Interviewer: A tryptophan on one of the target's helices stands out at this site. The target is the UPF0225 protein CGSHiEE_01665 from Haemophilus influenzae: MSEISTALSEDCPCQSGHHYADCCGKFHLRQAFPETAEQLMRSRYTAYVLKNIPYIVVTTVPSQQTLLEPRLLQEWADNTTWLGLEILKTESLTKTQSAVEFKAIFQGEECEQAHQERSIFVKIEDRWYFVDPTVSLPTMKQPCVCGSGKKFKHCCGGFL

The starting design is an 86-residue minibinder: GFEEEMEEILKIENPIERARKMEKLFEKAIKAGDKEIAIEIAKIMIKELKEILKNPSELGLSALGYIMAYYFYMKKWYKEELKKLQ

In silico complex, binder last:
Amino acid sequence: MSEISTALSEDCPCQSGHHYADCCGKFHLRQAFPETAEQLMRSRYTAYVLKNIPYIVVTTVPSQQTLLEPRLLQEWADNTTWLGLEILKTESLTKTQSAVEFKAIFQGEECEQAHQERSIFVKIEDRWYFVDPTVSLPTMKQPCVCGSGKKFKHCCGGFL
Amino acid sequence: GFEEEMEEILKIENPIERARKMEKLFEKAIKAGDKEIAIEIAKIMIKELKEILKNPSELGLSALGYIMAYYFYMKKWYKEELKKLQ
């Protein structure tokens, strides 16, 4: 049994039922790119589990990447124990925007906590990115973060 | 001074923006050598962030992550400062 087979025999932390190597691992290694918003969301969840913050940065909408605080993302990852992921709903909003509703389970200070969220993703030049609502956003009348040239209100901002 | 800036920051409604500006004020106090002020800022942040974390479902996951990060950071810094007093 090779060391690669042993390492790659583990189920993916995203709980897709596939091995890490055939699921999120190929995206982390840049051997492939997520073809759906769900694949991207699962790969970002797994990146947090594995504390792969560079992957979180590069999979965020490019115009927002310099607004992220990798130090804080690392602190969160280092102090959070993830226990599971459940995809509740996926929705194609437009040809280039999708929503993924999910429940993430993590270890709180006293008990397990579940957090449900609806996240928005946008496809830019055939690659999916997370639209981060927690960093500075343009006004509703300014151009969208995705680079489409549309007003934020009539593009990604309409779905946040 | 520091007290006036802190009072203005605490009026900010957005919890992430508030935490970010409080951390900047904290770093300013550290840089100035005002350890007692830095300790006061850390204590206020820990108390406020803990209160926000009592109802985490009111936050989106990304916002929750930043709030938890600030909370963990300030708790760790404050805990280490208490050890230096022994």

What meets that tryptophan?

Designer: The binder's Leu61, Met68 and Ala69 all lean against it, at target position Trp76. Every structure and binding effect here comes from prediction, not laboratory measurement. Each mutant is compared with the reference, the best design so far.

Interviewer: Does Leu64Pro make a better or a worse binder?

Designer: A far worse one, as predicted. Leu64, in a binder loop, rests against the target's Phe106 and His115, and the mutant has no reliable placement. Proline shortens the reach and restricts the backbone, which may distort the loop.

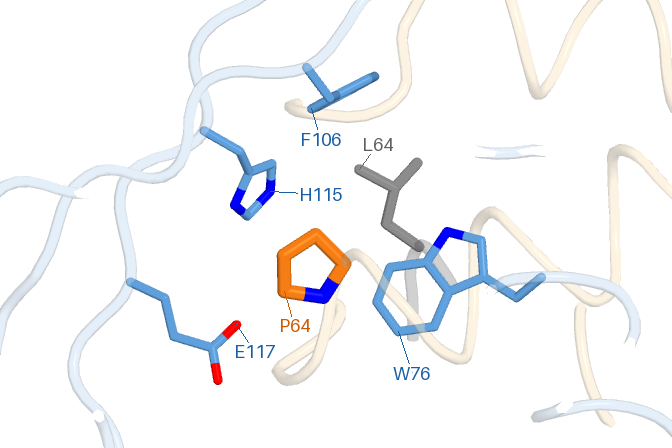
Leu64Pro laid onto the earlier pose near target Trp76, Phe106, His115 and Glu117, with the old side chain gray, the new orange and target residues blue. The close-ups each come from a single predicted structure, whose polar contacts are dashed; the text follows the consensus of the predictions, so the two can differ.

Interviewer: What's the binding outcome of Ala63Leu?

Designer: A large predicted reduction. The loop's Ala63 only grazes target Thr134, and with leucine the binding mode becomes uncertain. This arrangement may lack room for a larger side chain.

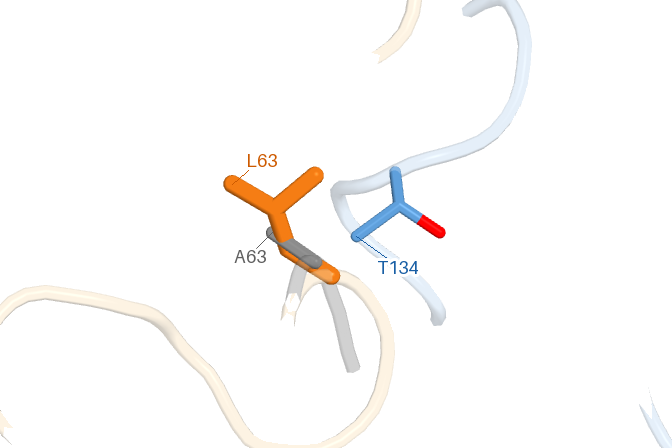
Ala63Leu beside target Thr134.

Interviewer: Glu23Asp with Leu61Ile: good idea or bad?

Designer: Bad; predicted binding drops. Glu23, in the binder's second helix, pairs with target Arg71, while Leu61 touches target Trp76, Phe102, His115 and Glu117. The mutant docks ambiguously. A shorter acid might miss the arginine, or isoleucine's branching might fit poorly, but the effects aren't separated.

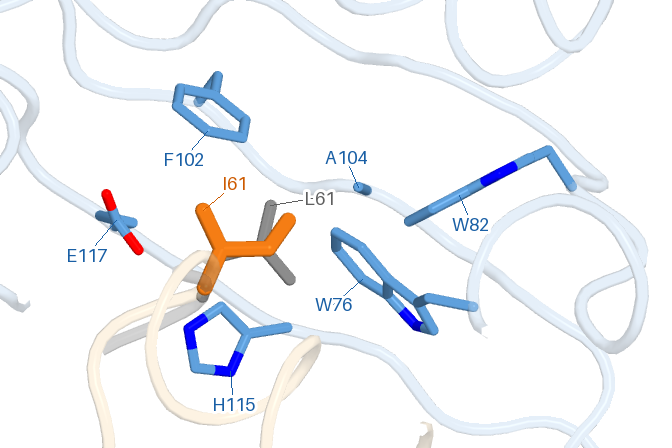
Leu61Ile among target Trp76, Trp82, Phe102, His115 and Glu117.

Interviewer: With Ala63Leu and Leu64Gln, does the binder attach better?

Designer: No, it's expected to attach less well. Nothing dependable replaces the old contacts with target Thr134, Phe106 and His115. Leu63 already hurts alone, so glutamine's share is unclear.

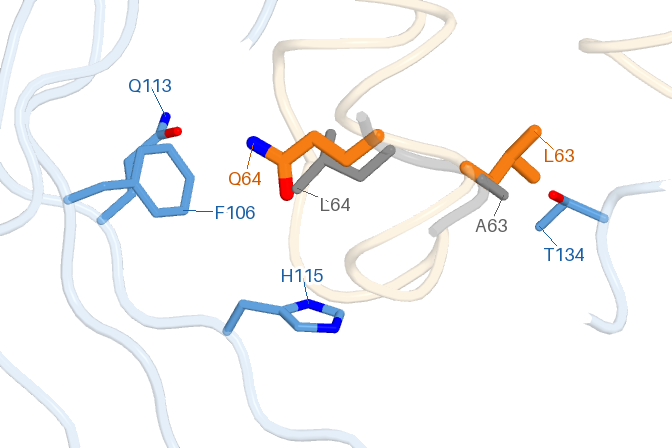
Ala63Leu and Leu64Gln near target Phe106, Gln113, His115 and Thr134.

Interviewer: Say what Leu64Gln alone does to the interaction.

Designer: It loosens it, in the prediction. Gln64 still touches target Phe106 and now hydrogen-bonds to His115, whose backbone hydrogen bond with the binder moves from Pro56 to Leu61. A polar amide probably suits this aromatic patch less than leucine does. The starting design remains the reference.

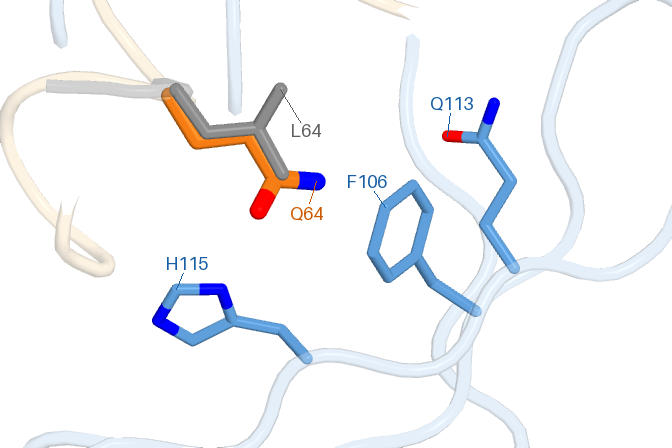
Leu64Gln beside target Phe106, Gln113 and His115.

Interviewer: Is the binder better or worse with Glu58Lys and Leu64Gln?

Designer: Better, by prediction, and this becomes the reference. The binder shifts, and position 64 leaves Phe106 and His115 for another part of the target. There Gln64 nestles against Met41 and Phe130, hydrogen-bonds to Arg44 and Ser119, and has a backbone hydrogen bond with Tyr48. Those polar partners would suit an amide.

Elsewhere, binder Leu53 reaches target Trp76, and binder Ser62 meets Pro133 and hydrogen-bonds to Glu117. The salt bridges from binder Arg20 and Glu23 to target Glu69 and Arg71 disappear, as does Pro56's bond to His115.

Since Leu64Gln alone is unfavorable, the charge reversal at loop position 58 makes the difference here. Neither residue there holds a steady target contact, so contacts don't explain how.

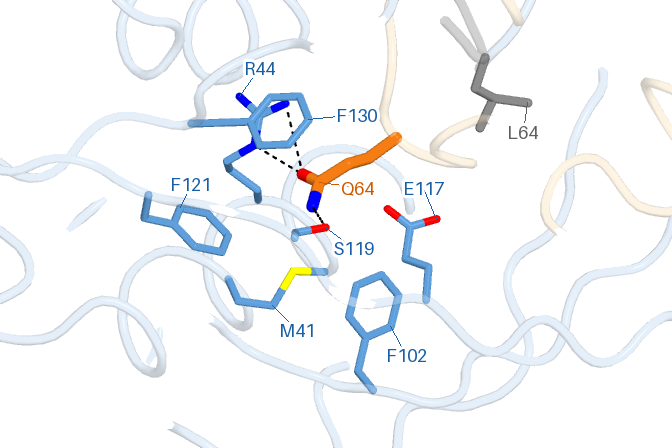
Leu64Gln near target Met41, Arg44, Ser119 and Phe130, with the old binder laid onto the new pose.

Interviewer: What comes of Ser57Asn with Phe72Lys?

Designer: A large reduction in predicted binding. The loop's Ser57 just brushes target His115 and Gln116, whereas Phe72, in the binder's fourth helix, lies against target Glu75, Trp76 and Asn79. The mutant finds no convincing position. Losing the ring is a plausible cause, though asparagine may contribute.

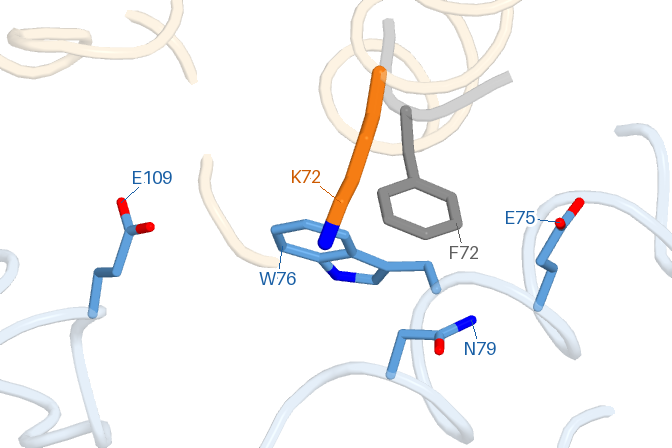
Phe72Lys near target Glu75, Trp76, Asn79 and Glu109.

Interviewer: Is Phe72Asp a good idea?

Designer: A bad one; computed binding falls steeply, and the placement is again uncertain. This single mutation shows that the position matters. Aspartate probably can't cover the target's Trp76 as the ring does, and it may also repel Glu75.

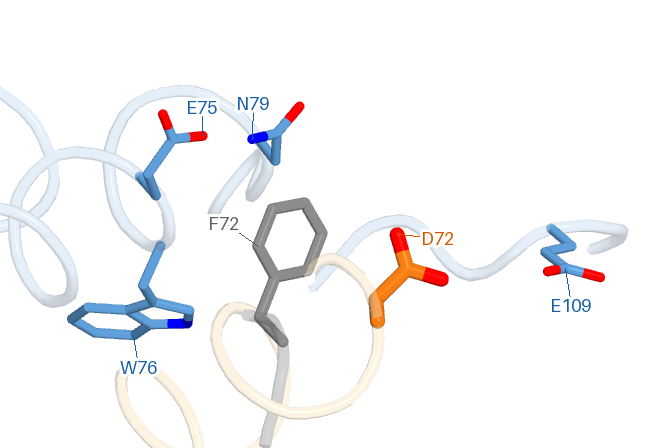
Phe72Asp near target Glu75, Trp76, Asn79 and Glu109.

Interviewer: Does it attach better after Lys54Ser and Phe72Ala?

Designer: No, far less well in the prediction, with no trustworthy arrangement. Lys54, in the binder's third helix, touches target Gln113 in the reference, so either change could matter. Still, positive, negative and small neutral replacements for Phe72 all accompany large losses, which suggests the missing ring is the shared problem.

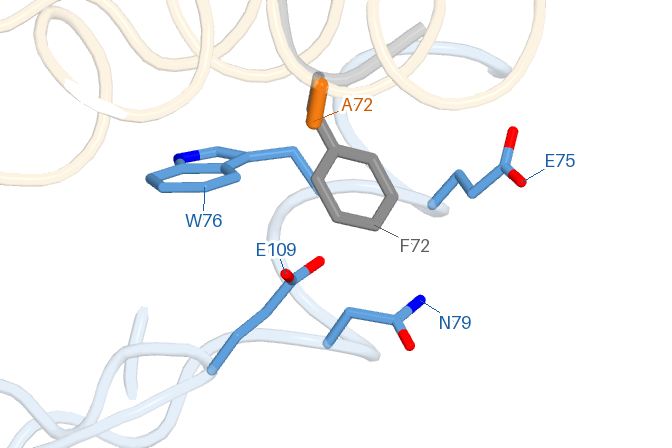
Phe72Ala laid onto the earlier pose near target Glu75, Trp76, Asn79 and Glu109.

Interviewer: Say what Ala63Leu does on the current reference.

Designer: It tightens the modelled interaction and is carried forward. In the shifted arrangement, Ala63 offers only a backbone hydrogen bond to target Glu117. Leucine keeps that and reaches target Trp82, Phe106 and His115, while binder Ser57 settles against His115. The mutation that hurts the starting design now apparently has an aromatic hollow to fill.

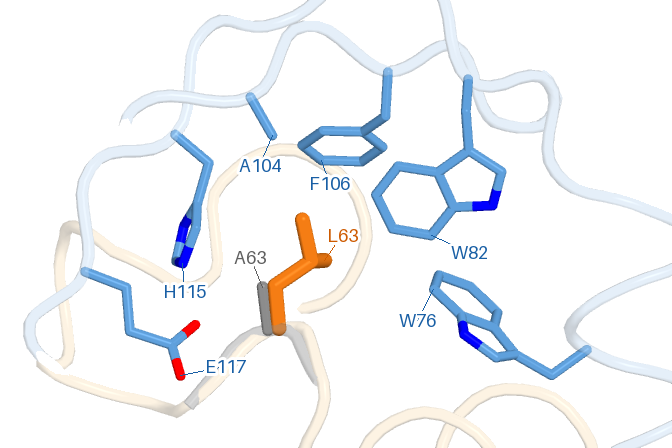
Ala63Leu among target Trp76, Trp82, Phe106, His115 and Glu117.

Interviewer: Does Ile52Ala give a better or worse binder?

Designer: A much worse one, computationally, with no credible docking. Ile52, in the third helix, has no lasting target contact, so the interface doesn't explain this. It may support the binder's own fold beside the binding loop.

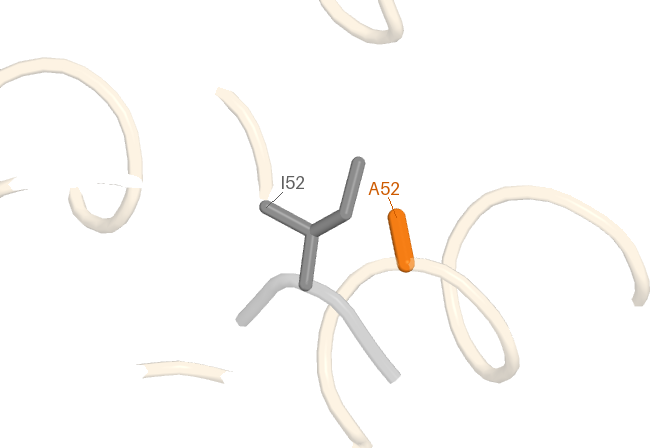
Ile52Ala, with no target residue close enough to draw.

Interviewer: What's the outcome of Glu3Lys with Lys54Ala?

Designer: No meaningful predicted shift, so the reference stays. Position 3, in the first helix, has no steady target contact with either charge. Position 54 only skims target Phe106, Cys111 and Gln113, before and after. Binder Ser57 loses its contact with His115 at no evident cost.

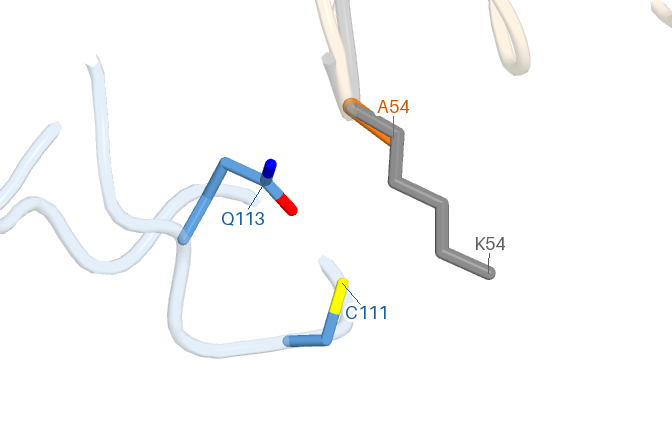
Lys54Ala near target Cys111 and Gln113.

Interviewer: Leu63Tyr with Ile67Leu: good idea or bad?

Designer: Bad; predicted affinity drops sharply. Tyr63 keeps leucine's contacts and adds target Trp76. Leu67, in the fourth helix, retains isoleucine's contact and backbone hydrogen bond with target Thr134. Binder Ser57 trades packing for a hydrogen bond at His115, but binder Ile16 loses Thr134, and binder Tyr66 loses its bond to the backbone of target Glu69. Tyrosine may crowd the hollow, though neither mutation is isolated.

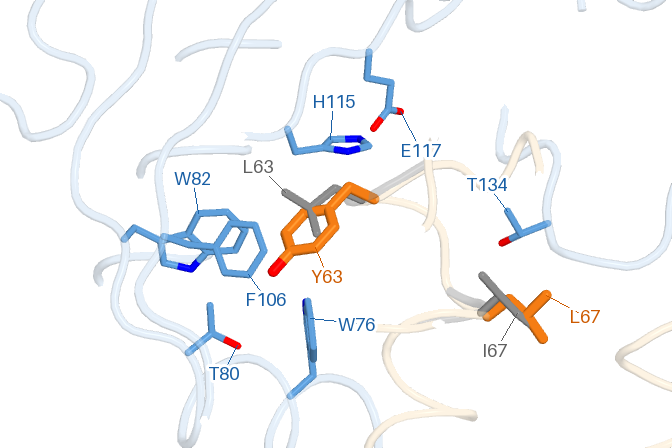
Leu63Tyr and Ile67Leu near target Trp76, Trp82, Phe106, His115, Glu117 and Thr134.

Interviewer: Does Lys54Ala alone make it attach better?

Designer: No, about as before in the prediction, and it isn't kept. Alanine still grazes target Phe106 and Gln113, though no longer Cys111. The lysine seems dispensable in this reference.

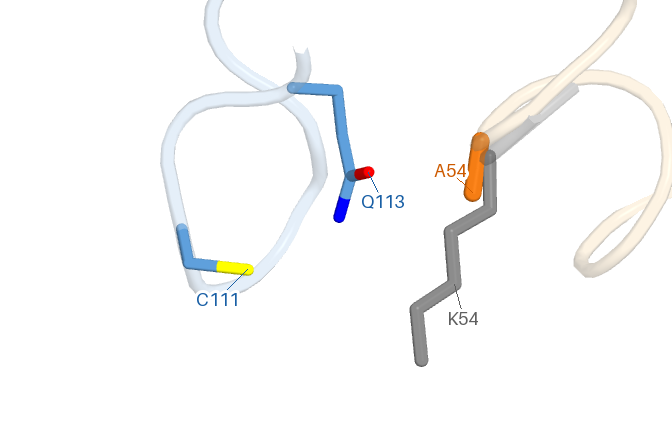
Lys54Ala near target Cys111 and Gln113.

Interviewer: Say what Lys50His with Ser62Arg does.

Designer: It greatly loosens the predicted interaction, leaving the binder's position unresolved. In the reference, Lys50 in the third helix forms a salt bridge with target Glu110, and the loop's Ser62 hydrogen-bonds to target Glu117 beside Pro133. Histidine is shorter and mostly uncharged, and arginine may be too bulky for serine's place. Either could be responsible.

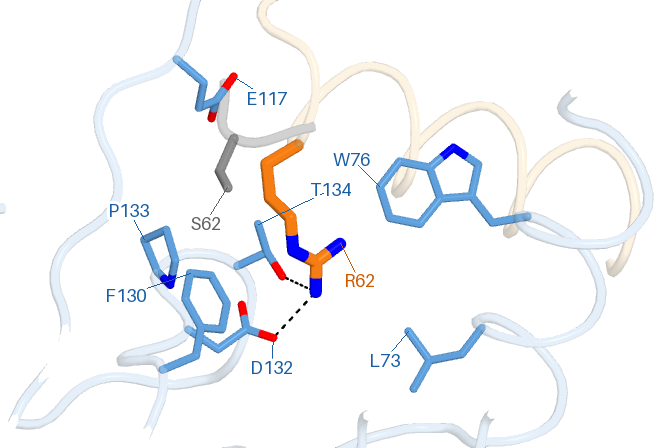
Ser62Arg among target Trp76, Glu117, Phe130, Asp132, Pro133 and Thr134.

Interviewer: Which design comes out best overall?

Designer: The one carrying Glu58Lys, Ala63Leu and Leu64Gln, predicted to bind far better than the start, with a confidently modelled interface: GFEEEMEEILKIENPIERARKMEKLFEKAIKAGDKEIAIEIAKIMIKELKEILKNPSKLGLSLQGYIMAYYFYMKKWYKEELKKLQ

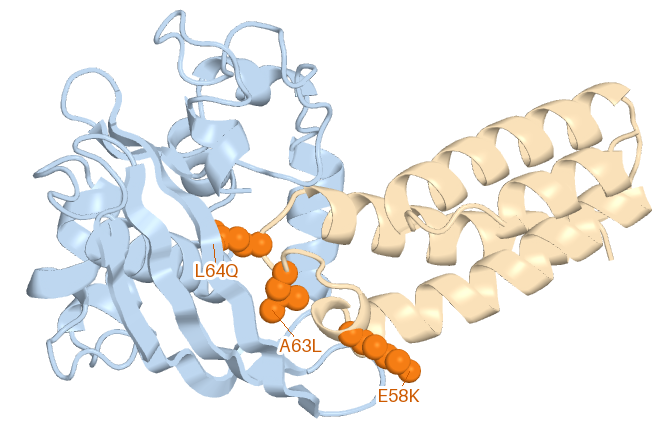
The final complex, with the target pale blue, the binder pale orange and side chains that differ from the start as orange spheres.

Interviewer: What does this target want from a binder?

Designer: The predictions favor hydrophobic cover for its aromatics: binder Leu63 against Trp82, Phe106 and His115, and binder Phe72 against Trp76, along with Leu53, Met68 and Ala69. They favor Gln64, whose amide meets the target's Arg44 and Ser119, provided Lys58 accompanies it. Leu63 likewise helps only once the binder has shifted.

Around that core, the favored design has a small Ser62 bonding to target Glu117, and Tyr66 and Ile67 bonding through the backbone at target Thr134. Binder Lys50, Lys75 and Lys76 pair with target Glu110, Glu109 and Glu75, respectively.

The predictions argue against replacing Phe72 with charged or small residues, trimming Ile52, or putting proline at 64 in the starting loop. Tyrosine at 63 and arginine at 62 are suspect too, although each appears only alongside another mutation.